The target is a phosphotransferase from Desulfovibrionaceae, or possibly one domain of it. The site is a short loop and the helices on either side, together with a neighbouring patch around a tyrosine. The binder is an antibody Fv.

Target sequence: MATLDEKIAELNRKYAAALGGRVAEIEAHLKAYESGGTANDLEKLYKAAHAVAGSARTFGLPEVTLKAKELELAARDYSDTKILHEKLSALKDCISS

Starting design: VH: QVQLQESGPGLVKPSETLSLTCTVSGFSVSDPFWHWVRQAPGKGLEWLGVIVSGGTTNYNTPFTSRLTISVDTSKNQFSLKLSSVTAADTAVYYCARFRVPDPDHWGQGTLVTVSS VL: EIVLTQSPDFQSVTPKEKVTITCRASQSVIIYLHWYQQKPDQSPKLLIKHASTLMSGIPSRFSGSGSGTDFTLTINSLEAEDAATYYCQQNFERPFTFGQGTKLEIK

Co-folded model of the target and the binder:
Amino acid sequence: MATLDEKIAELNRKYAAALGGRVAEIEAHLKAYESGGTANDLEKLYKAAHAVAGSARTFGLPEVTLKAKELELAARDYSDTKILHEKLSALKDCISS
Amino acid sequence: QVQLQESGPGLVKPSETLSLTCTVSGFSVSDPFWHWVRQAPGKGLEWLGVIVSGGTTNYNTPFTSRLTISVDTSKNQFSLKLSSVTAADTAVYYCARFRVPDPDHWGQGTLVTVSS
Amino acid sequence: EIVLTQSPDFQSVTPKEKVTITCRASQSVIIYLHWYQQKPDQSPKLLIKHASTLMSGIPSRFSGSGSGTDFTLTINSLEAEDAATYYCQQNFERPFTFGQGTKLEIK
């Protein structure tokens, strides 16, 4: 029977494996924002980043939490698309290893 | 600082193509969000469309078959072509850059009259 | 398409009075509603972005409020130079749209 620590480690691995899809959603919203320039696309980006920041904290992924929060705040603050790309790239980098 | 200036013919014959150019200084047109807006005499503002980085365009629904917005990066300009014009297309045409978080930038506007 | 309906269409006002202009959106734009001022023969000038954020260089007598579908532009203690047409504008969804305008004149 798995210990509590083993169950938590398994949930964290499953979450980390799913992060690629979540970040791909964020990237799609940024691309939609770049192609259409609507505030709705930026709002979707903000919400998706917010969701990743919250869940990454719960699953004990502090670097992912930090980078997702930075992207969330940049979107909330209506930052230039260059800045949004920089924050997204940092988030992608921390999930690729 | 960003400055925008419209140029082009002030008179266009019905059924012909209205063609305007916006010259941009202080910023590169390769960055996104270059808009055209018009205002018929005595009327309100009407958004026509936008061109973003990579050349993707989005047009207001009534203009999708007649409107072309394009960019010339070598001249730092973006342009408007509106085909098959009628008297209803008589308006002041503005080029603009408006996006969050930057302040808006508008050209001075140029009156285009559609008349025989 | 999101329709923005302003009220009133026209208002003649005495200097120093408070002016209120409303904008109602046909569906929620959250806070993505902006206010422009346009004087005769001039291009539009952005006064307020995101419902309530006053742009740099705009007098503090201008303020905005609202969210969702109901928005208000307020001019506290109107000045003669404020005679203009005022437009609300949304960039929440394409096509981007403007209200029909509110013309303010000085008595």

Binder residues carry H: or L: for the heavy or light chain, and target residues have no prefix. Numbering is sequential along each chain. The site spans Y33 to E43, including the G37–T38 loop, plus D77, Y78 and T81. All structures and outcomes here come from computation, not from measurement. Each mutant is made from, and compared with, the best design so far, the incumbent.

H:V52A + L:N91E + L:F92L is expected to weaken binding greatly. In the incumbent, H:V52 rests against E34 and S35, while L:N91 and L:F92 in CDR-L3 form backbone hydrogen bonds with A39 and N40, respectively. The L:F92 residue also packs against both. The mutant cannot be placed reliably, so we cannot trace the cause.

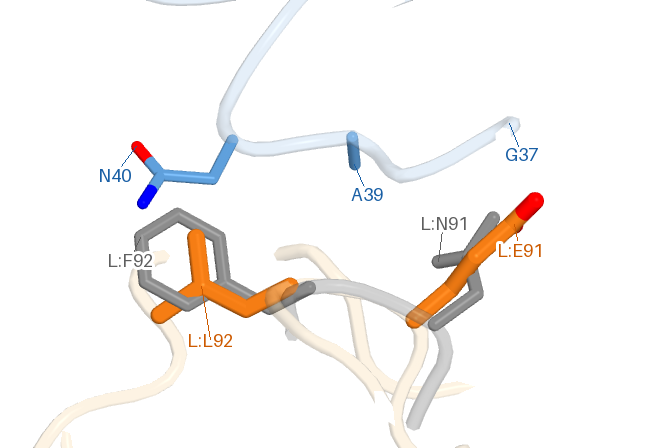
L:F92L and L:N91E laid onto the earlier pose near G37, A39 and N40, with old side chains gray, new ones orange and target residues blue. These views use one predicted model apiece and draw its polar contacts as dashes; the description keeps to bonds found in a majority of the models.

Introduce L:Y32S + L:E93D + L:F96M and what you get is a decline in predicted binding. L:Y32 normally lies against A39 and Y78 and hydrogen-bonds to E43, L:F96 contacts T38, and L:E93 only grazes T38 and N40. Serine is probably too short to span what tyrosine does, but there is no trustworthy pose to check.

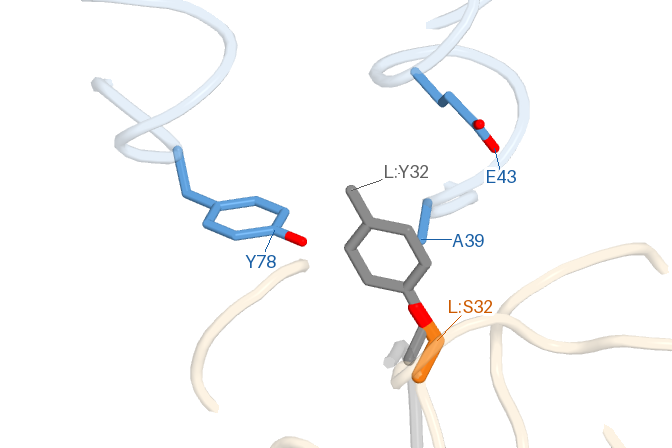
L:Y32S with A39, E43 and Y78.

H:R99T + L:R94N: predicted binding improves greatly over the incumbent. H:T99 gives up a salt bridge to D80 and makes no stable contact, while L:N94 keeps the arginine's hydrogen bond to the G36 backbone and its packing against T38. The new contacts come from H:V100 in CDR-H3, which now reaches Y33, A39 and L42. Removing one or both long arginines may let this valine settle onto a nonpolar surface. Both mutations carry forward.

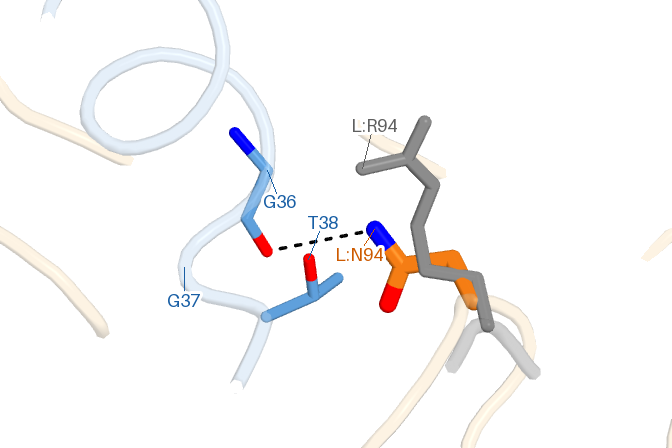
L:R94N with G36, G37 and T38.

L:F92N + L:E93T is expected to weaken binding sharply. The incumbent holds N40 through both L:F92 and a hydrogen bond from L:E93. Asparagine lacks the broad ring that phenylalanine offers A39 and N40, a plausible cost, although the mutant's placement is too uncertain to confirm it.

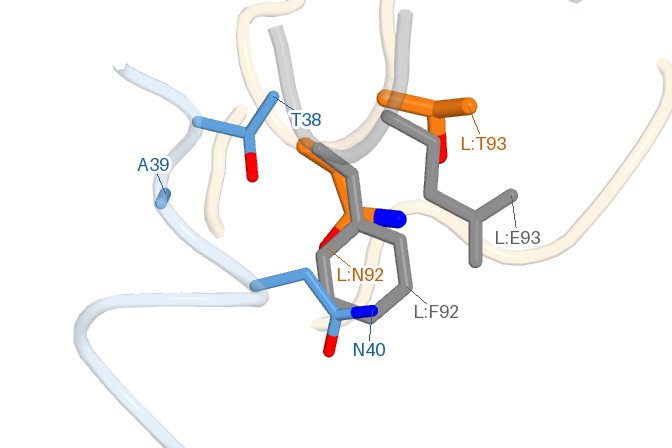
L:F92N and L:E93T with T38, A39 and N40.

Introduce H:P101K + L:E93D and you get an improvement in predicted binding. H:K101 lies against Y78, as the proline did. The shorter L:D93 packs against N40 instead of hydrogen-bonding to it, and L:N94 loses its bond to G36. These contacts do not explain the gain. Both mutations join the incumbent.

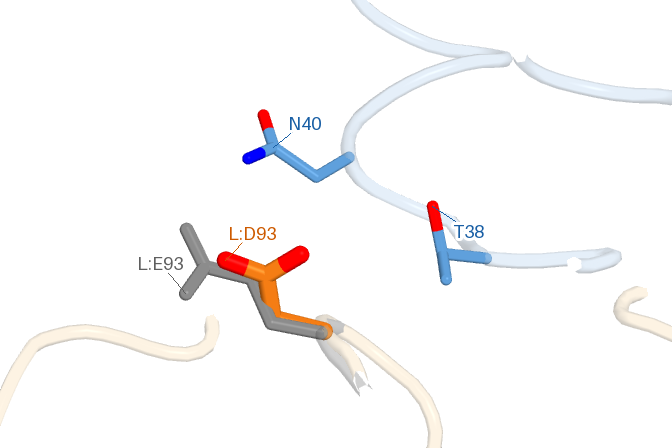
L:E93D with T38 and N40.

H:V52G + H:N58H + H:F98L: modelled binding improves over the incumbent. H:G52 only brushes E34 and S35, but its neighbour H:S53 gains packing and a backbone hydrogen bond with E34, and H:F33 reaches G36. Losing the side chain may let CDR-H2 approach more closely. H:H58 hydrogen-bonds to S35 and touches G36, where asparagine bonded to the S35 backbone. Neither residue at H:98 makes a lasting contact. All three are kept and share the credit.

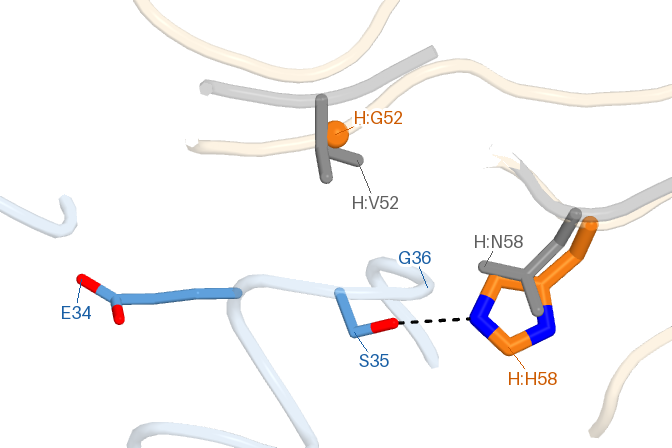
H:V52G and H:N58H with E34, S35 and G36.

H:V100Y + L:N91F is expected to weaken binding. H:Y100 keeps Y78 and adds a hydrogen bond to the G37 backbone, but loses valine's packing against T38, A39 and L42. L:F91 retains the backbone bond to A39 and now packs there, while L:F92 loses A39 and L:I30 loses E43. The added rings may crowd this region, disturbing more than they contribute.

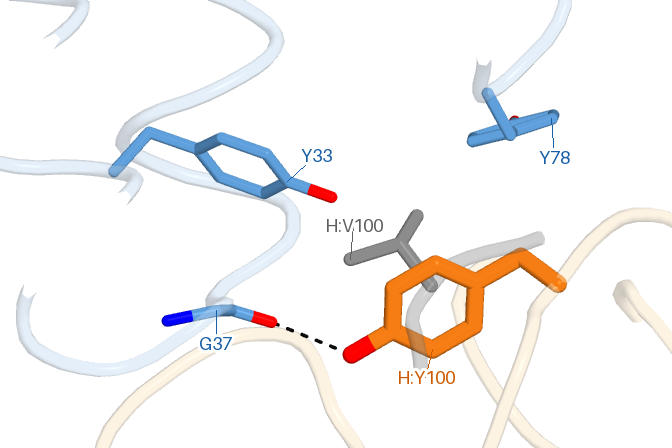
H:V100Y near Y33, G37 and Y78, with the old binder laid onto the new pose.

Introduce H:F33G + H:G52L + L:F92G and the result is a steep decline in predicted binding. H:G33 loses all the packing that the ring made with Y33, E34, G36, G37 and T81. L:G92 still hydrogen-bonds to N40, but loses its packing and its bond to A39. H:L52 touches G36 and G37, while H:S53 lets go of E34 and H:T56 loses its bond to the S35 backbone. Missing aromatic surface and added bulk in CDR-H2 could both matter.

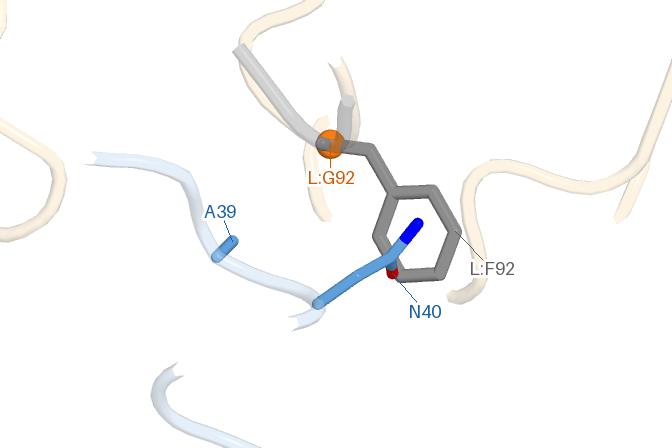
L:F92G with A39 and N40.

H:V100P + L:N94L: predicted binding holds about steady, and the incumbent stays. Proline, compact and nonpolar like valine, keeps A39, L42 and Y78 and exchanges T38 for Y33 and G37. L:L94 still covers T38, but its side chain cannot make the G36 hydrogen bond that the incumbent has regained. H:H58 also loses G36, and L:F92 its backbone bond to A39, with little net effect.

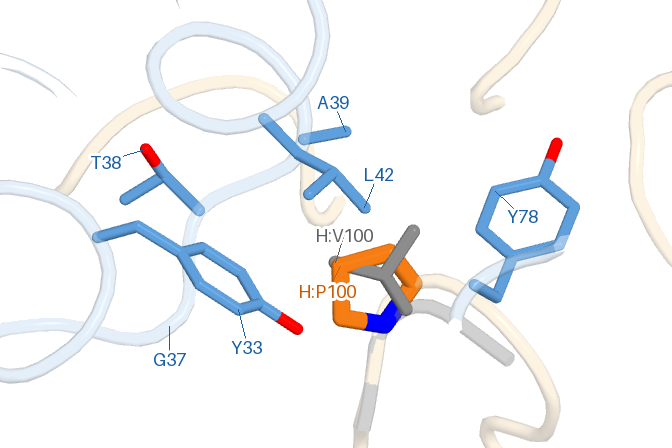
H:V100P with Y33, G37, T38, A39, L42 and Y78.

L:H50Y + L:N91H + L:F92K is expected to weaken binding severely. L:Y50 preserves the contact with Y78, and L:H91 the backbone bond to A39. L:K92, however, keeps only the backbone bond to N40, and H:V100 comes away from T38, A39 and L42. Salt bridges appear from H:R97 to D80 and from H:K101 to D77, and H:P32 meets T81, but these apparently cannot replace the central packing.

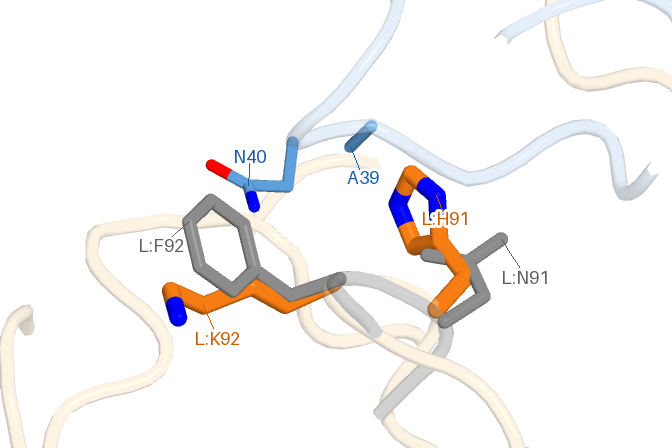
L:F92K and L:N91H with A39 and N40.

Introduce H:V100I + L:N94L and what you get is essentially no shift in predicted binding. Isoleucine keeps all of valine's partners and adds G37. L:L94 again holds T38 without the bond to G36, and H:H58 again loses G36. Either these changes matter little or they offset each other. Neither mutation is kept.

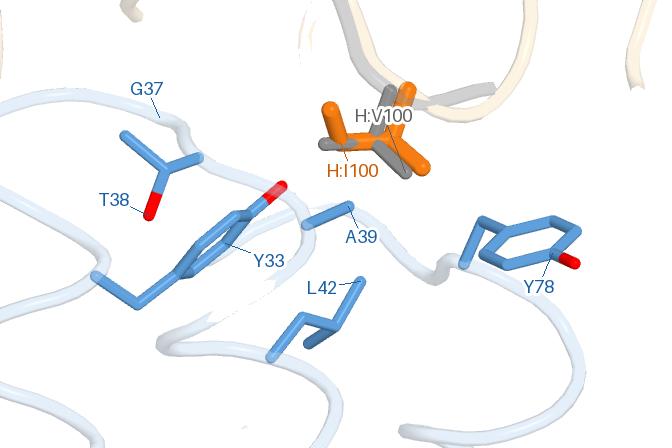
H:V100I with Y33, G37, T38, A39, L42 and Y78.

H:D31S + H:F33Y: computed binding stays roughly level with the incumbent, which remains. H:31 has no steady partner either way. H:Y33 still lies over E34, G36 and G37, loses T81, and hydrogen-bonds to the backbone of the target's Y33 instead of packing there. H:S53 and H:T56 gain bonds to E34 and S35, while L:N94 loses its G36 bond and L:F96 loses T38. Keeping a large ring seems to preserve most of this position's role.

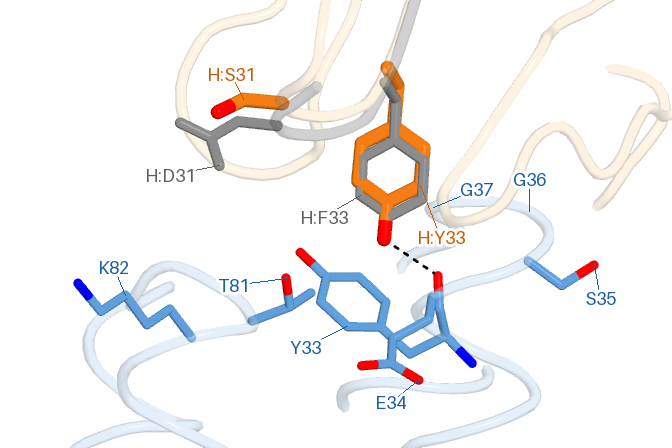
H:F33Y and H:D31S with target residues Y33 to G37, T81 and K82.

H:G52L + H:T56L is expected to weaken binding greatly. H:L56 touches S35 but lacks threonine's hydroxyl for bonding to its backbone. H:L52 again sits on G36 and G37, and H:F33 loses E34, G36 and T81, which suggests that the leucine competes with the ring for space. New hydrogen bonds from H:H58 to the S35 backbone and from L:F92 to T38 do not make up the difference.

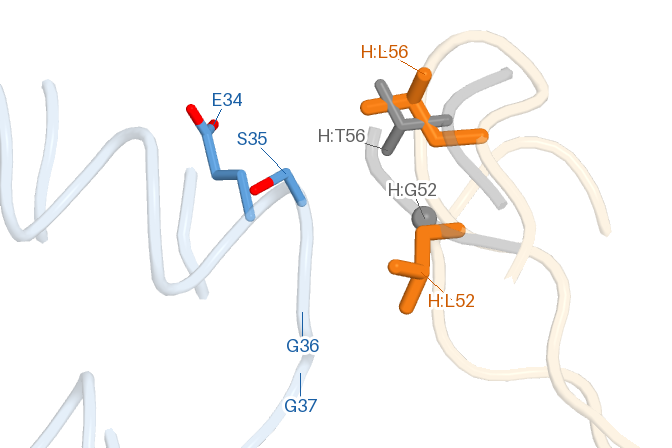
H:G52L and H:T56L with E34, S35, G36 and G37.

Introduce H:F33H + L:Y32L and you get a decline in modelled binding. H:H33 hydrogen-bonds to the backbones of Y33, E34 and G37 but gives up G36 and T81. L:L32 keeps only A39, losing Y78 and E43. L:I30 also loses E43, and L:F96 loses T38. The lost tyrosine may outweigh the added polar bonds, though the two mutations cannot be separated.

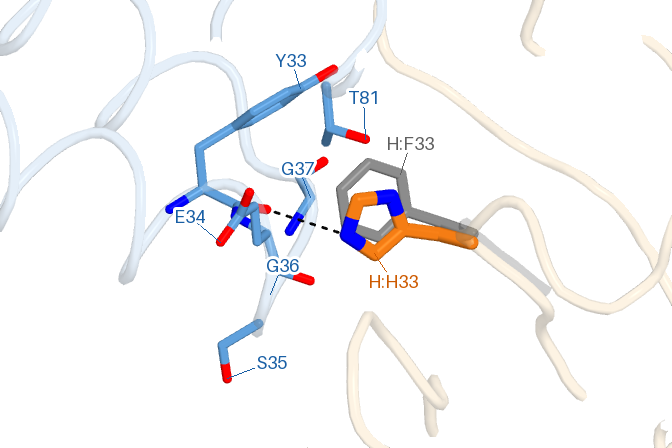
H:F33H with target residues Y33 to G37 and T81.

H:V50S + H:G52L + L:N94S: predicted binding deteriorates versus the incumbent. H:S50 loses a marginal contact with G36, and the short L:S94 loses the G36 bond and scarcely reaches T38. With H:L52 against G36, H:F33 once more loses E34, G36 and T81. This repetition supports crowding by leucine as part of the explanation.

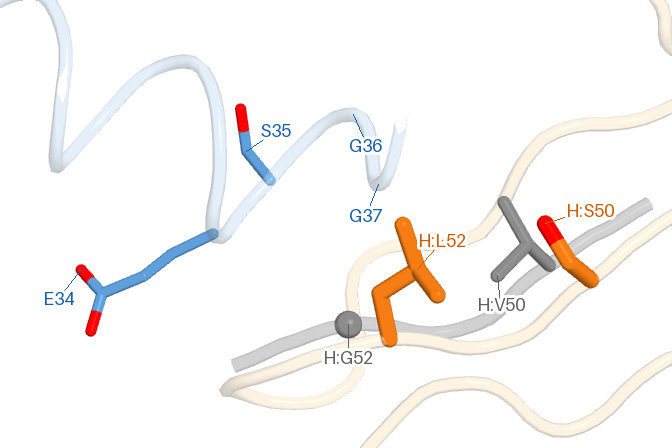
H:G52L and H:V50S with E34, S35, G36 and G37.

The best design overall is the start with H:V52G + H:N58H + H:F98L + H:R99T + H:P101K + L:E93D + L:R94N. It is predicted to bind far better than the start, and its interface is modelled with confidence.

Final design: VH: QVQLQESGPGLVKPSETLSLTCTVSGFSVSDPFWHWVRQAPGKGLEWLGVIGSGGTTHYNTPFTSRLTISVDTSKNQFSLKLSSVTAADTAVYYCARLTVKDPDHWGQGTLVTVSS VL: EIVLTQSPDFQSVTPKEKVTITCRASQSVIIYLHWYQQKPDQSPKLLIKHASTLMSGIPSRFSGSGSGTDFTLTINSLEAEDAATYYCQQNFDNPFTFGQGTKLEIK

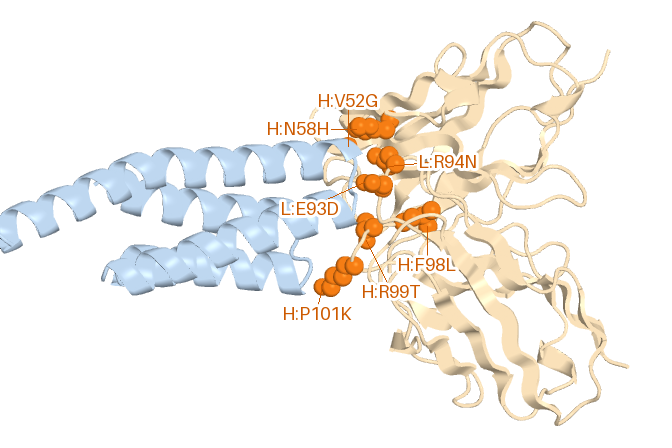
The final complex, with the target pale blue, the binder pale orange and the side chains that differ from the start as orange spheres.

What does this target want? Every mutation came with others, so the preferences at single positions are inferences. The predictions favor aromatic side chains around the target's loop: phenylalanine or tyrosine at H:33 over E34, G36 and G37, phenylalanine at L:92 against A39 and N40, and tyrosine at L:32 spanning A39, E43 and Y78. They favor a compact nonpolar residue at H:100 against A39, L42 and Y78, where valine, isoleucine and proline all serve.

They also favor a close approach to the target's backbone. That means glycine at H:52, with H:S53, H:T56 and H:H58 hydrogen-bonding to E34 and S35, and L:N91 and L:F92 pairing with the main chain at A39 and N40. At L:94, either asparagine or leucine can cover T38.

The predictions disfavor leucine at H:52, added bulk at H:100 and L:91 together, and loss of the ring at L:32 or especially L:92. Extra salt bridges or hydrogen bonds are a poor trade in these models when they cost the packing around the loop.